# Designing a nanobody against a cupin protein

The target is a cupin type-2 domain-containing protein from the Terrabacteria group.

Target sequence, possibly a single domain of the protein: MHREELMSTPQSWAGIVRTPPGSASGWHHHGEYDSYIYGISGKTRLEFGPGGKESLEGEPGDVLYIPKGIVHRELALGSEEGAAFLVRVGKGEPVINVDGPDE

Starting nanobody (VHH) binder, numbered sequentially along the chain: EVQLVESGGGLVQTGDSLRLSCAASGSLSKYFFTAWFRQAPGKQRELVARVDKSGRADYADFAKVRFTISRDTAKQTVYLQMSSLRPEDTAVYYCAVNKDYDAYWGQGTQVTVSS

Structure prediction before any mutation:
């Protein structure tokens, strides 16, 4: 995953995120950051909720919102590089890896 | 650093089955996903199937019915069982492991399906 910072303030960060085709994150949350994600290219599945059984899919042009503290993982779908515009609003450590969601 | 070696590819007829194997030089348990990808001539590499640490598998639409990913953690080996093969399945098949968006790839094994 490649992150390019476009701007930052004491309370926010904004940048472009690029992910390889078929890549995936582990389970994590963003601590005290709210995250807003505008899809530029590629299709992504977000998994969350009890047991990780809930999901949403994002396509180019979609906006996804991830509230602070919400455990999730993202999986790239299809064969193209993913790209998104990401805004984080908050403070502290932006990525906190965990073993998984609660039951 | 893990090394991955694929085997089991070859030339087969439409309708045949093949099992691909991927031997890992180290523990697969430290990776979030183990996966198979394929790349047909002139096309981008695409996901075929992946399996997470808990054994939950995820498949591309073309693979959901005909292909099965599995792994043997005692042997540090990942399998792709392919059935009802078609000419459009012709590709180099790659084994991969993934941790935190970092991926490690095998060299690939060729599968060719004649009509």

All structures and binding effects here are computed predictions, with no experimental measurements behind them.

## CDR1 and CDR2 near target R73 and L75

Problem: How does D52T, in the binder's CDR2, compare with the starting design?

Solution: It is predicted to be strongly deleterious. Binder D52 forms a salt bridge with target R73, and with threonine the nanobody cannot be placed reliably on the target. Threonine can hydrogen bond but has no charge, so losing the ion pair is a likely cause.

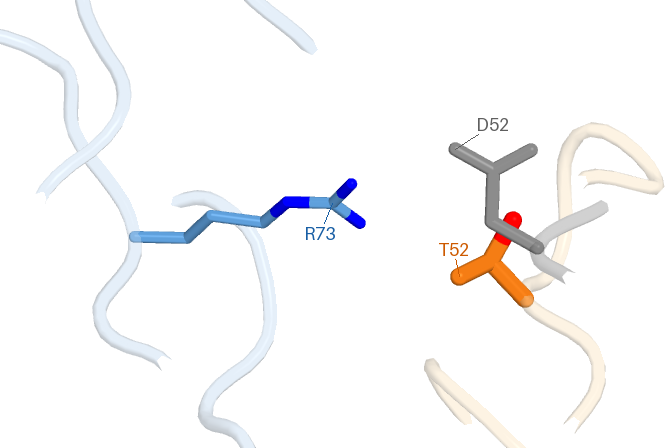
Binder change D52T beside target R73, with the old side chain in gray, the new one in orange and target residues in blue. In every panel, a dashed line is a polar contact in that particular model; the text counts only contacts that most of the models share.

Problem: What does F33H do in the binder's CDR1?

Solution: Predicted binding is reduced. Binder F33 rests against target A24 and L75, whereas the histidine design has no dependable bound arrangement. A smaller, more polar ring is probably a poorer partner for those nonpolar side chains.

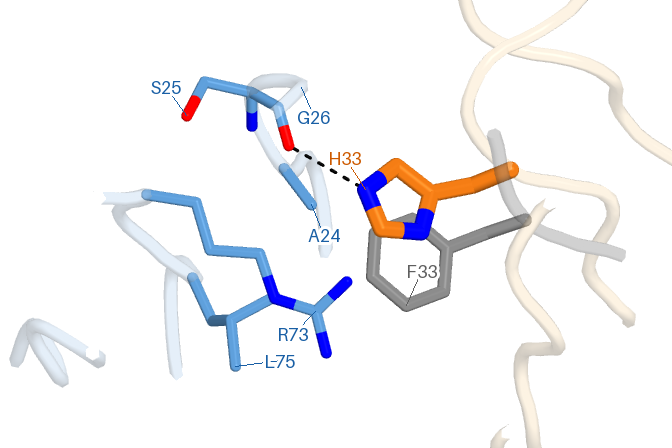
Binder change F33H with target A24, S25, G26, R73 and L75.

Problem: Back in CDR2, how does the binder fare with D52Q?

Solution: It comes out far behind in the prediction, again with an uncertain placement. Glutamine is longer than aspartate and uncharged, so it cannot reproduce the salt bridge to target R73. Polarity alone appears insufficient here.

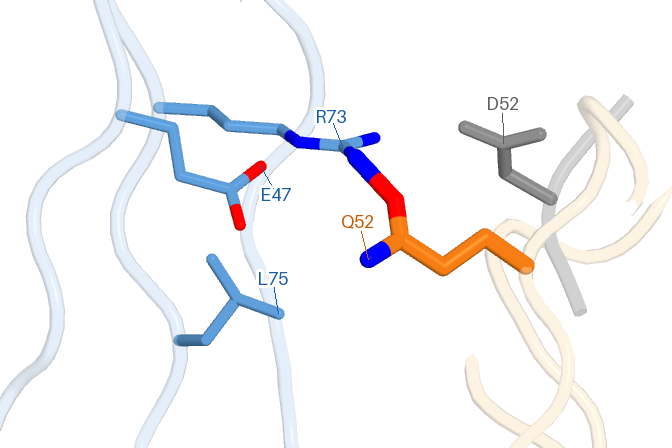
Binder change D52Q with target E47, R73 and L75.

## CDR3 and the target's 19–25 stretch

Problem: What follows from Y101S in the binder's CDR3?

Solution: The change is computed to be unfavorable. Binder Y101 lies against target M1, T19, A24, S25 and E74, and the serine design yields no trustworthy complex. Serine retains a hydroxyl but lacks the ring, so it presumably cannot span this broad patch.

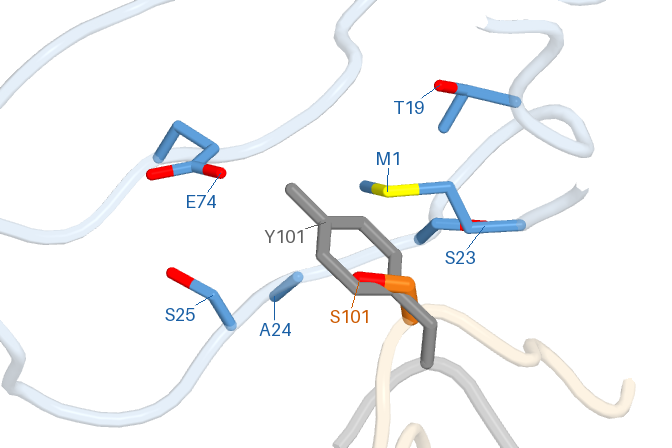
Binder change Y101S with target M1, T19, S23, A24, S25 and E74.

Problem: And if the change at that binder position is Y101N?

Solution: This is expected to hurt a great deal. The way the nanobody docks is again unresolved. Asparagine offers hydrogen bonding groups, but probably too little reach and surface to replace tyrosine between target M1, T19 and E74.

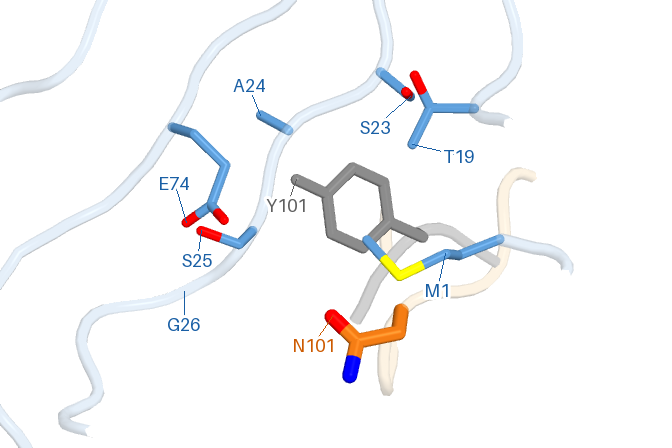
Binder change Y101N, overlaid on the earlier design's pose, with target M1, T19, S23, A24, S25, G26 and E74.

Problem: What is the effect of N98L, earlier in the binder's CDR3?

Solution: Predicted binding is greatly improved, and this design becomes the current lead. Binder N98 only grazes target S23 and A24, and L98 just brushes target G22. The gains appear elsewhere: binder F33 now meets target R73, binder framework residue L47 meets target G22, and binder R50 hydrogen bonds to the backbone of target S23. Leucine may act indirectly, helping the nanobody settle against this target loop. Later designs all carry L98.

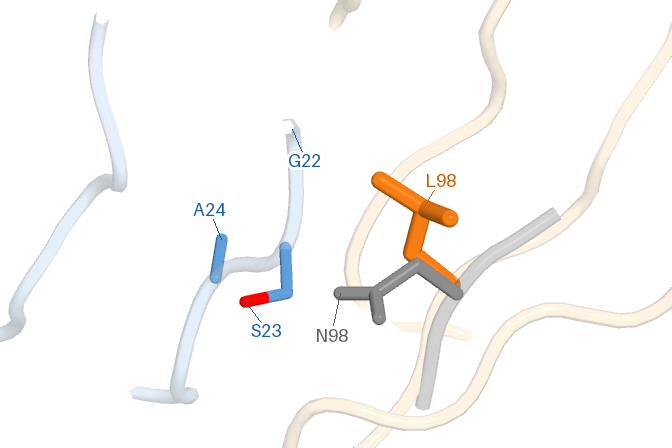
Binder change N98L with target G22, S23 and A24.

Problem: How does the current lead respond to A103L, also in CDR3?

Solution: The change is computed to be highly unfavorable. Binder A103 makes no persistent contact with the target, yet leucine leaves the binding mode in doubt. No lost contact explains this, though the extra bulk might disturb the shape of CDR3.

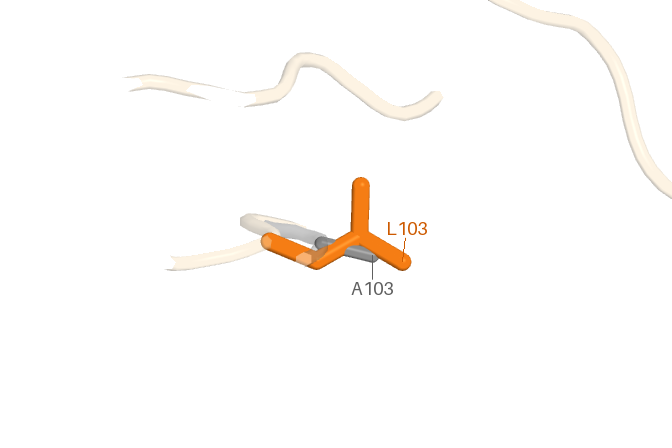
Binder change A103L, overlaid on the earlier design's pose, with no target residue near enough to show.

## Around target R45, E74 and G26

Problem: What happens with D58E, which lengthens an acidic side chain in the binder's CDR2?

Solution: It is predicted to be strongly deleterious. Both aspartate and glutamate form a salt bridge with target R45, so the contacts do not account for the result. The additional methylene may make the same pairing more strained or more costly to hold in place.

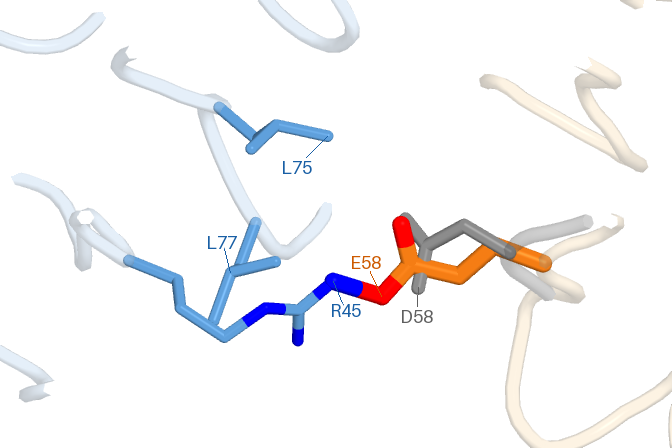
Binder change D58E with target R45, L75 and L77.

Problem: Where does Y101K in the binder's CDR3 stand against the current lead?

Solution: It comes out behind in the prediction. In the current lead, binder Y101 covers target M1, T19, S23, A24 and S25, hydrogen bonds to target E74, and makes a main-chain hydrogen bond with target A24.

Lysine preserves much of this, including the main-chain bond, and binder D102 gains a hydrogen bond to the backbone of target M1. However, the contact with target S23 disappears, and lysine touches target E74 without the hydrogen bond. Together with serine and asparagine, this suggests that the site favors tyrosine's combination of a broad ring and a polar tip.

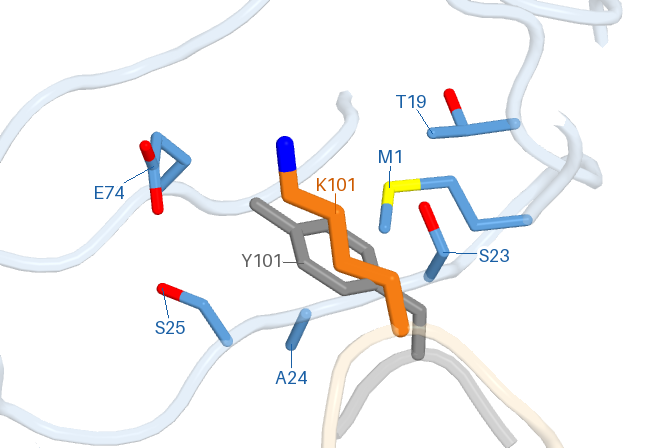
Binder change Y101K with target M1, T19, S23, A24, S25 and E74.

Problem: What does the prediction make of F32V in the binder's CDR1?

Solution: The change is expected to hurt. Binder F32 lies over target S25 and G26, while valine reaches only G26. Glycine has no side chain and leaves its backbone exposed, a surface that a flat ring may cover better than a short, branched group.

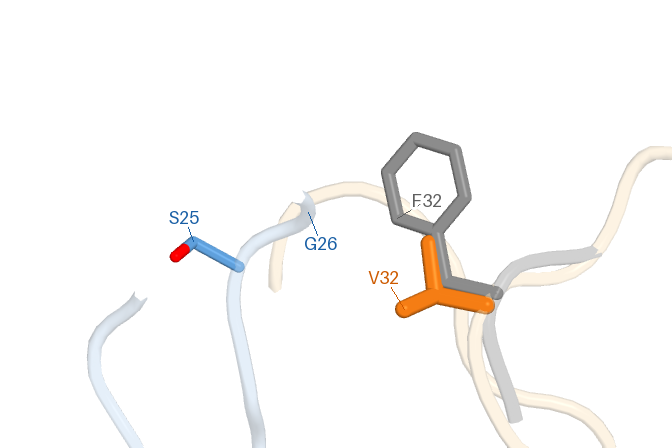
Binder change F32V with target S25 and G26.

Problem: How about F32H at the same binder position?

Solution: It is predicted to be beneficial, and the design carrying F32H/N98L becomes the current lead. Like valine, histidine touches target G26 and gives up target S25, so the contacts alone do not explain the difference. One possibility is that histidine retains a flat face while suiting the polar surroundings better than phenylalanine.

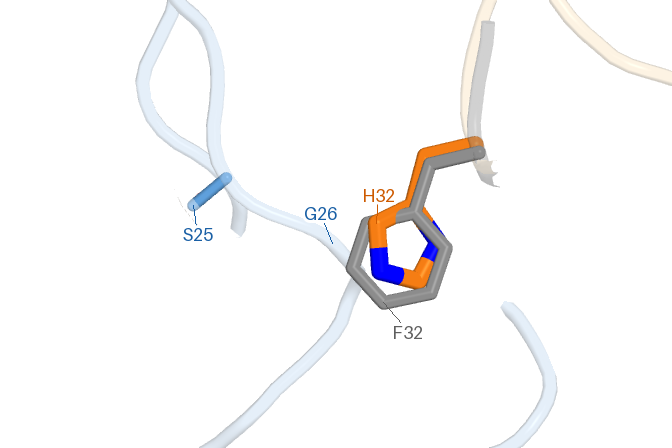
Binder change F32H with target S25 and G26.

## CDR2 and CDR3 side chains along the target's loops

Problem: What comes of R50M in the binder's CDR2?

Solution: Predicted binding is sharply reduced. Binder R50 hydrogen bonds to the backbone of target G22, S23 and A76 and leans on target L75, although it also sits near the positive charge of target R45. Methionine keeps the L75 contact and adds target L77, but cannot make those hydrogen bonds. Binder D58 also ends up near target E47, another acid. The arginine's backbone bonds seem to be worth more than any repulsion it brings.

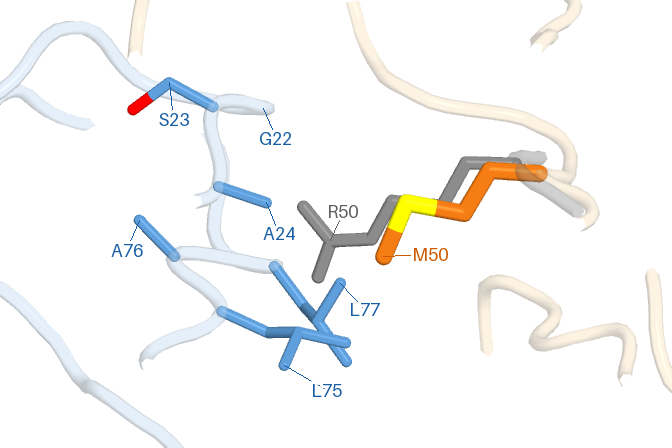
Binder change R50M with target G22, S23, A24, L75, A76 and L77.

Problem: Does K99L in the binder's CDR3 alter the picture?

Solution: It is predicted to be neutral, and the current lead keeps its lysine. Binder K99 only skims target A24, and leucine has no lasting contact with the target. Binder H32 picks up a contact with target S25, without a clear overall benefit. Position 99 appears peripheral to the interface.

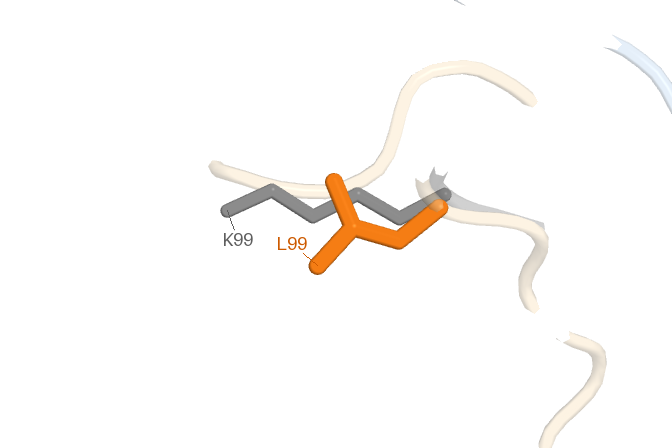
Binder change K99L, with no target residue within drawing range.

Problem: What does exchanging one basic residue for another, R56K, do in the binder's CDR2?

Solution: Predicted binding is essentially unchanged, and the current lead retains R56. Either side chain forms a salt bridge with target E47, hydrogen bonds to the backbone of target G52 and lies near the like-charged target R73. A long, positive side chain seems to serve here, whichever group it ends in.

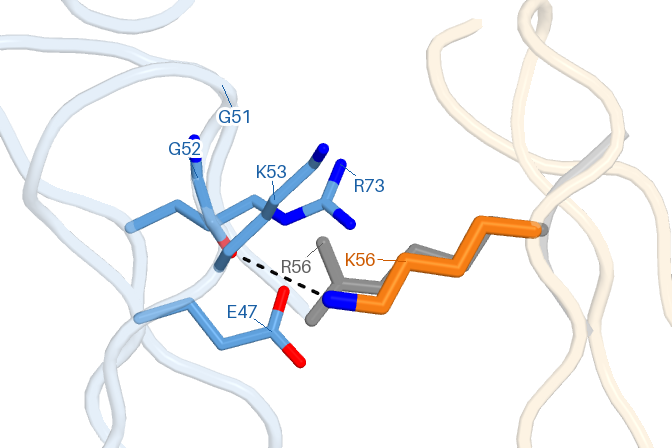
Binder change R56K with target E47, G51, G52, K53 and R73.

Problem: How does A103L fare in CDR3 now that the binder carries H32?

Solution: Once more it comes out far behind in the prediction. Alanine still has no regular partner on the target, and the leucine design again cannot be positioned with confidence. The repeat supports keeping this residue small, although the contacts still supply no reason.

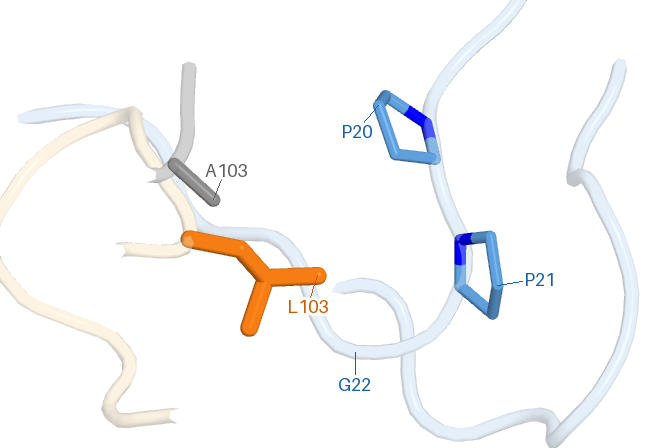
Binder change A103L with target P20, P21 and G22.

Problem: What is the outcome of R50L in the binder's CDR2?

Solution: It is computed to be very unfavorable. Leucine still touches target L75, but the arginine's hydrogen bonds to the backbone of target G22, S23 and A76 are gone. Binder L47 loses its contact with target G22, and binder D58 again sits near the acidic target E47. As with methionine, nonpolar contact apparently cannot replace the arginine's hold on the target backbone.

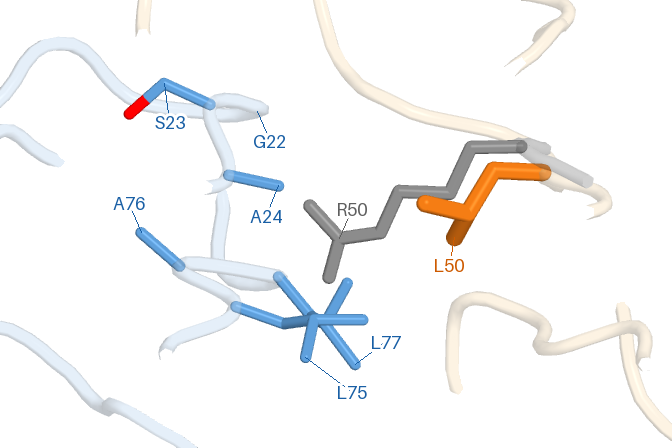
Binder change R50L with target G22, S23, A24, L75, A76 and L77.

## Returning to target R73 and G26

Problem: What does reversing a CDR2 charge with D52K do to the binder?

Solution: It is expected to hurt severely. The aspartate's salt bridge with target R73 is forfeited, and no reliable complex emerges. Lysine would set a positive charge opposite that arginine. Threonine, glutamine and lysine all lack the negative charge, which points to it as the feature that matters.

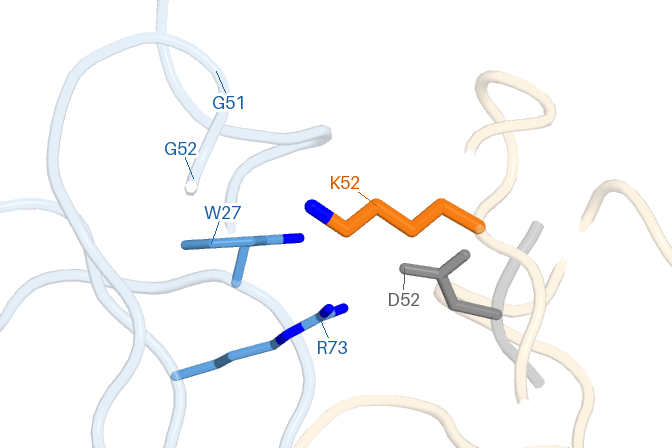
Binder change D52K with target W27, G51, G52 and R73.

Problem: How does H32L in the binder's CDR1 compare with the current lead?

Solution: Predicted binding is reduced. Histidine and leucine both touch target G26, so the difference is not visible in their partners. Valine and leucine each trail the ring they replace, consistent with a preference for a flat side chain here.

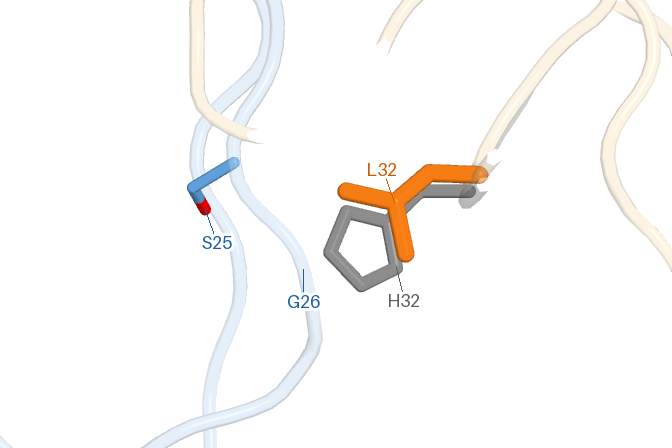
Binder change H32L with target S25 and G26.

## What the target wants from a binder

The best design overall is F32H/N98L. It comes out far ahead of the starting nanobody in the prediction, and its interface is modelled with confidence.

Final binder sequence: EVQLVESGGGLVQTGDSLRLSCAASGSLSKYHFTAWFRQAPGKQRELVARVDKSGRADYADFAKVRFTISRDTAKQTVYLQMSSLRPEDTAVYYCAVLKDYDAYWGQGTQVTVSS

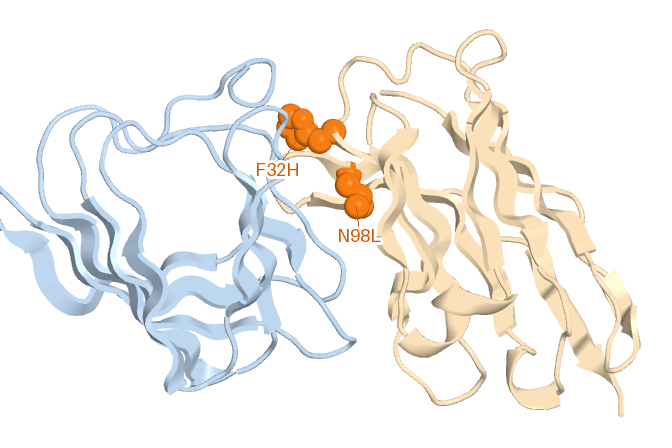
The whole final complex, with the target in pale blue, the binder in pale orange and the side chains that differ from the start as orange spheres.

In CDR2, the predictions favor closely matched charges: binder D52 opposite target R73, binder D58 opposite target R45, and arginine or lysine at binder position 56 opposite target E47. They also favor binder R50, which hydrogen bonds to the backbone of target G22, S23 and A76.

Rings are favored at the other main contacts. Binder F33 covers target A24, R73 and L75, binder Y101 spans target M1, T19 and S23 to S25 while bonding to E74, and histidine is the best residue tried at binder position 32, over target G26. Leucine at binder position 98 gives the largest predicted gain despite hardly touching the target. Binder framework residues F37 and L47 meet target G22 but are not varied, while binder position 99 accepts lysine or leucine.

On the binder, the predictions argue against removing or reversing the charge of D52, lengthening D58, making R50 nonpolar, putting histidine at 33, giving up the ring at 32 or 101, and enlarging A103 to leucine.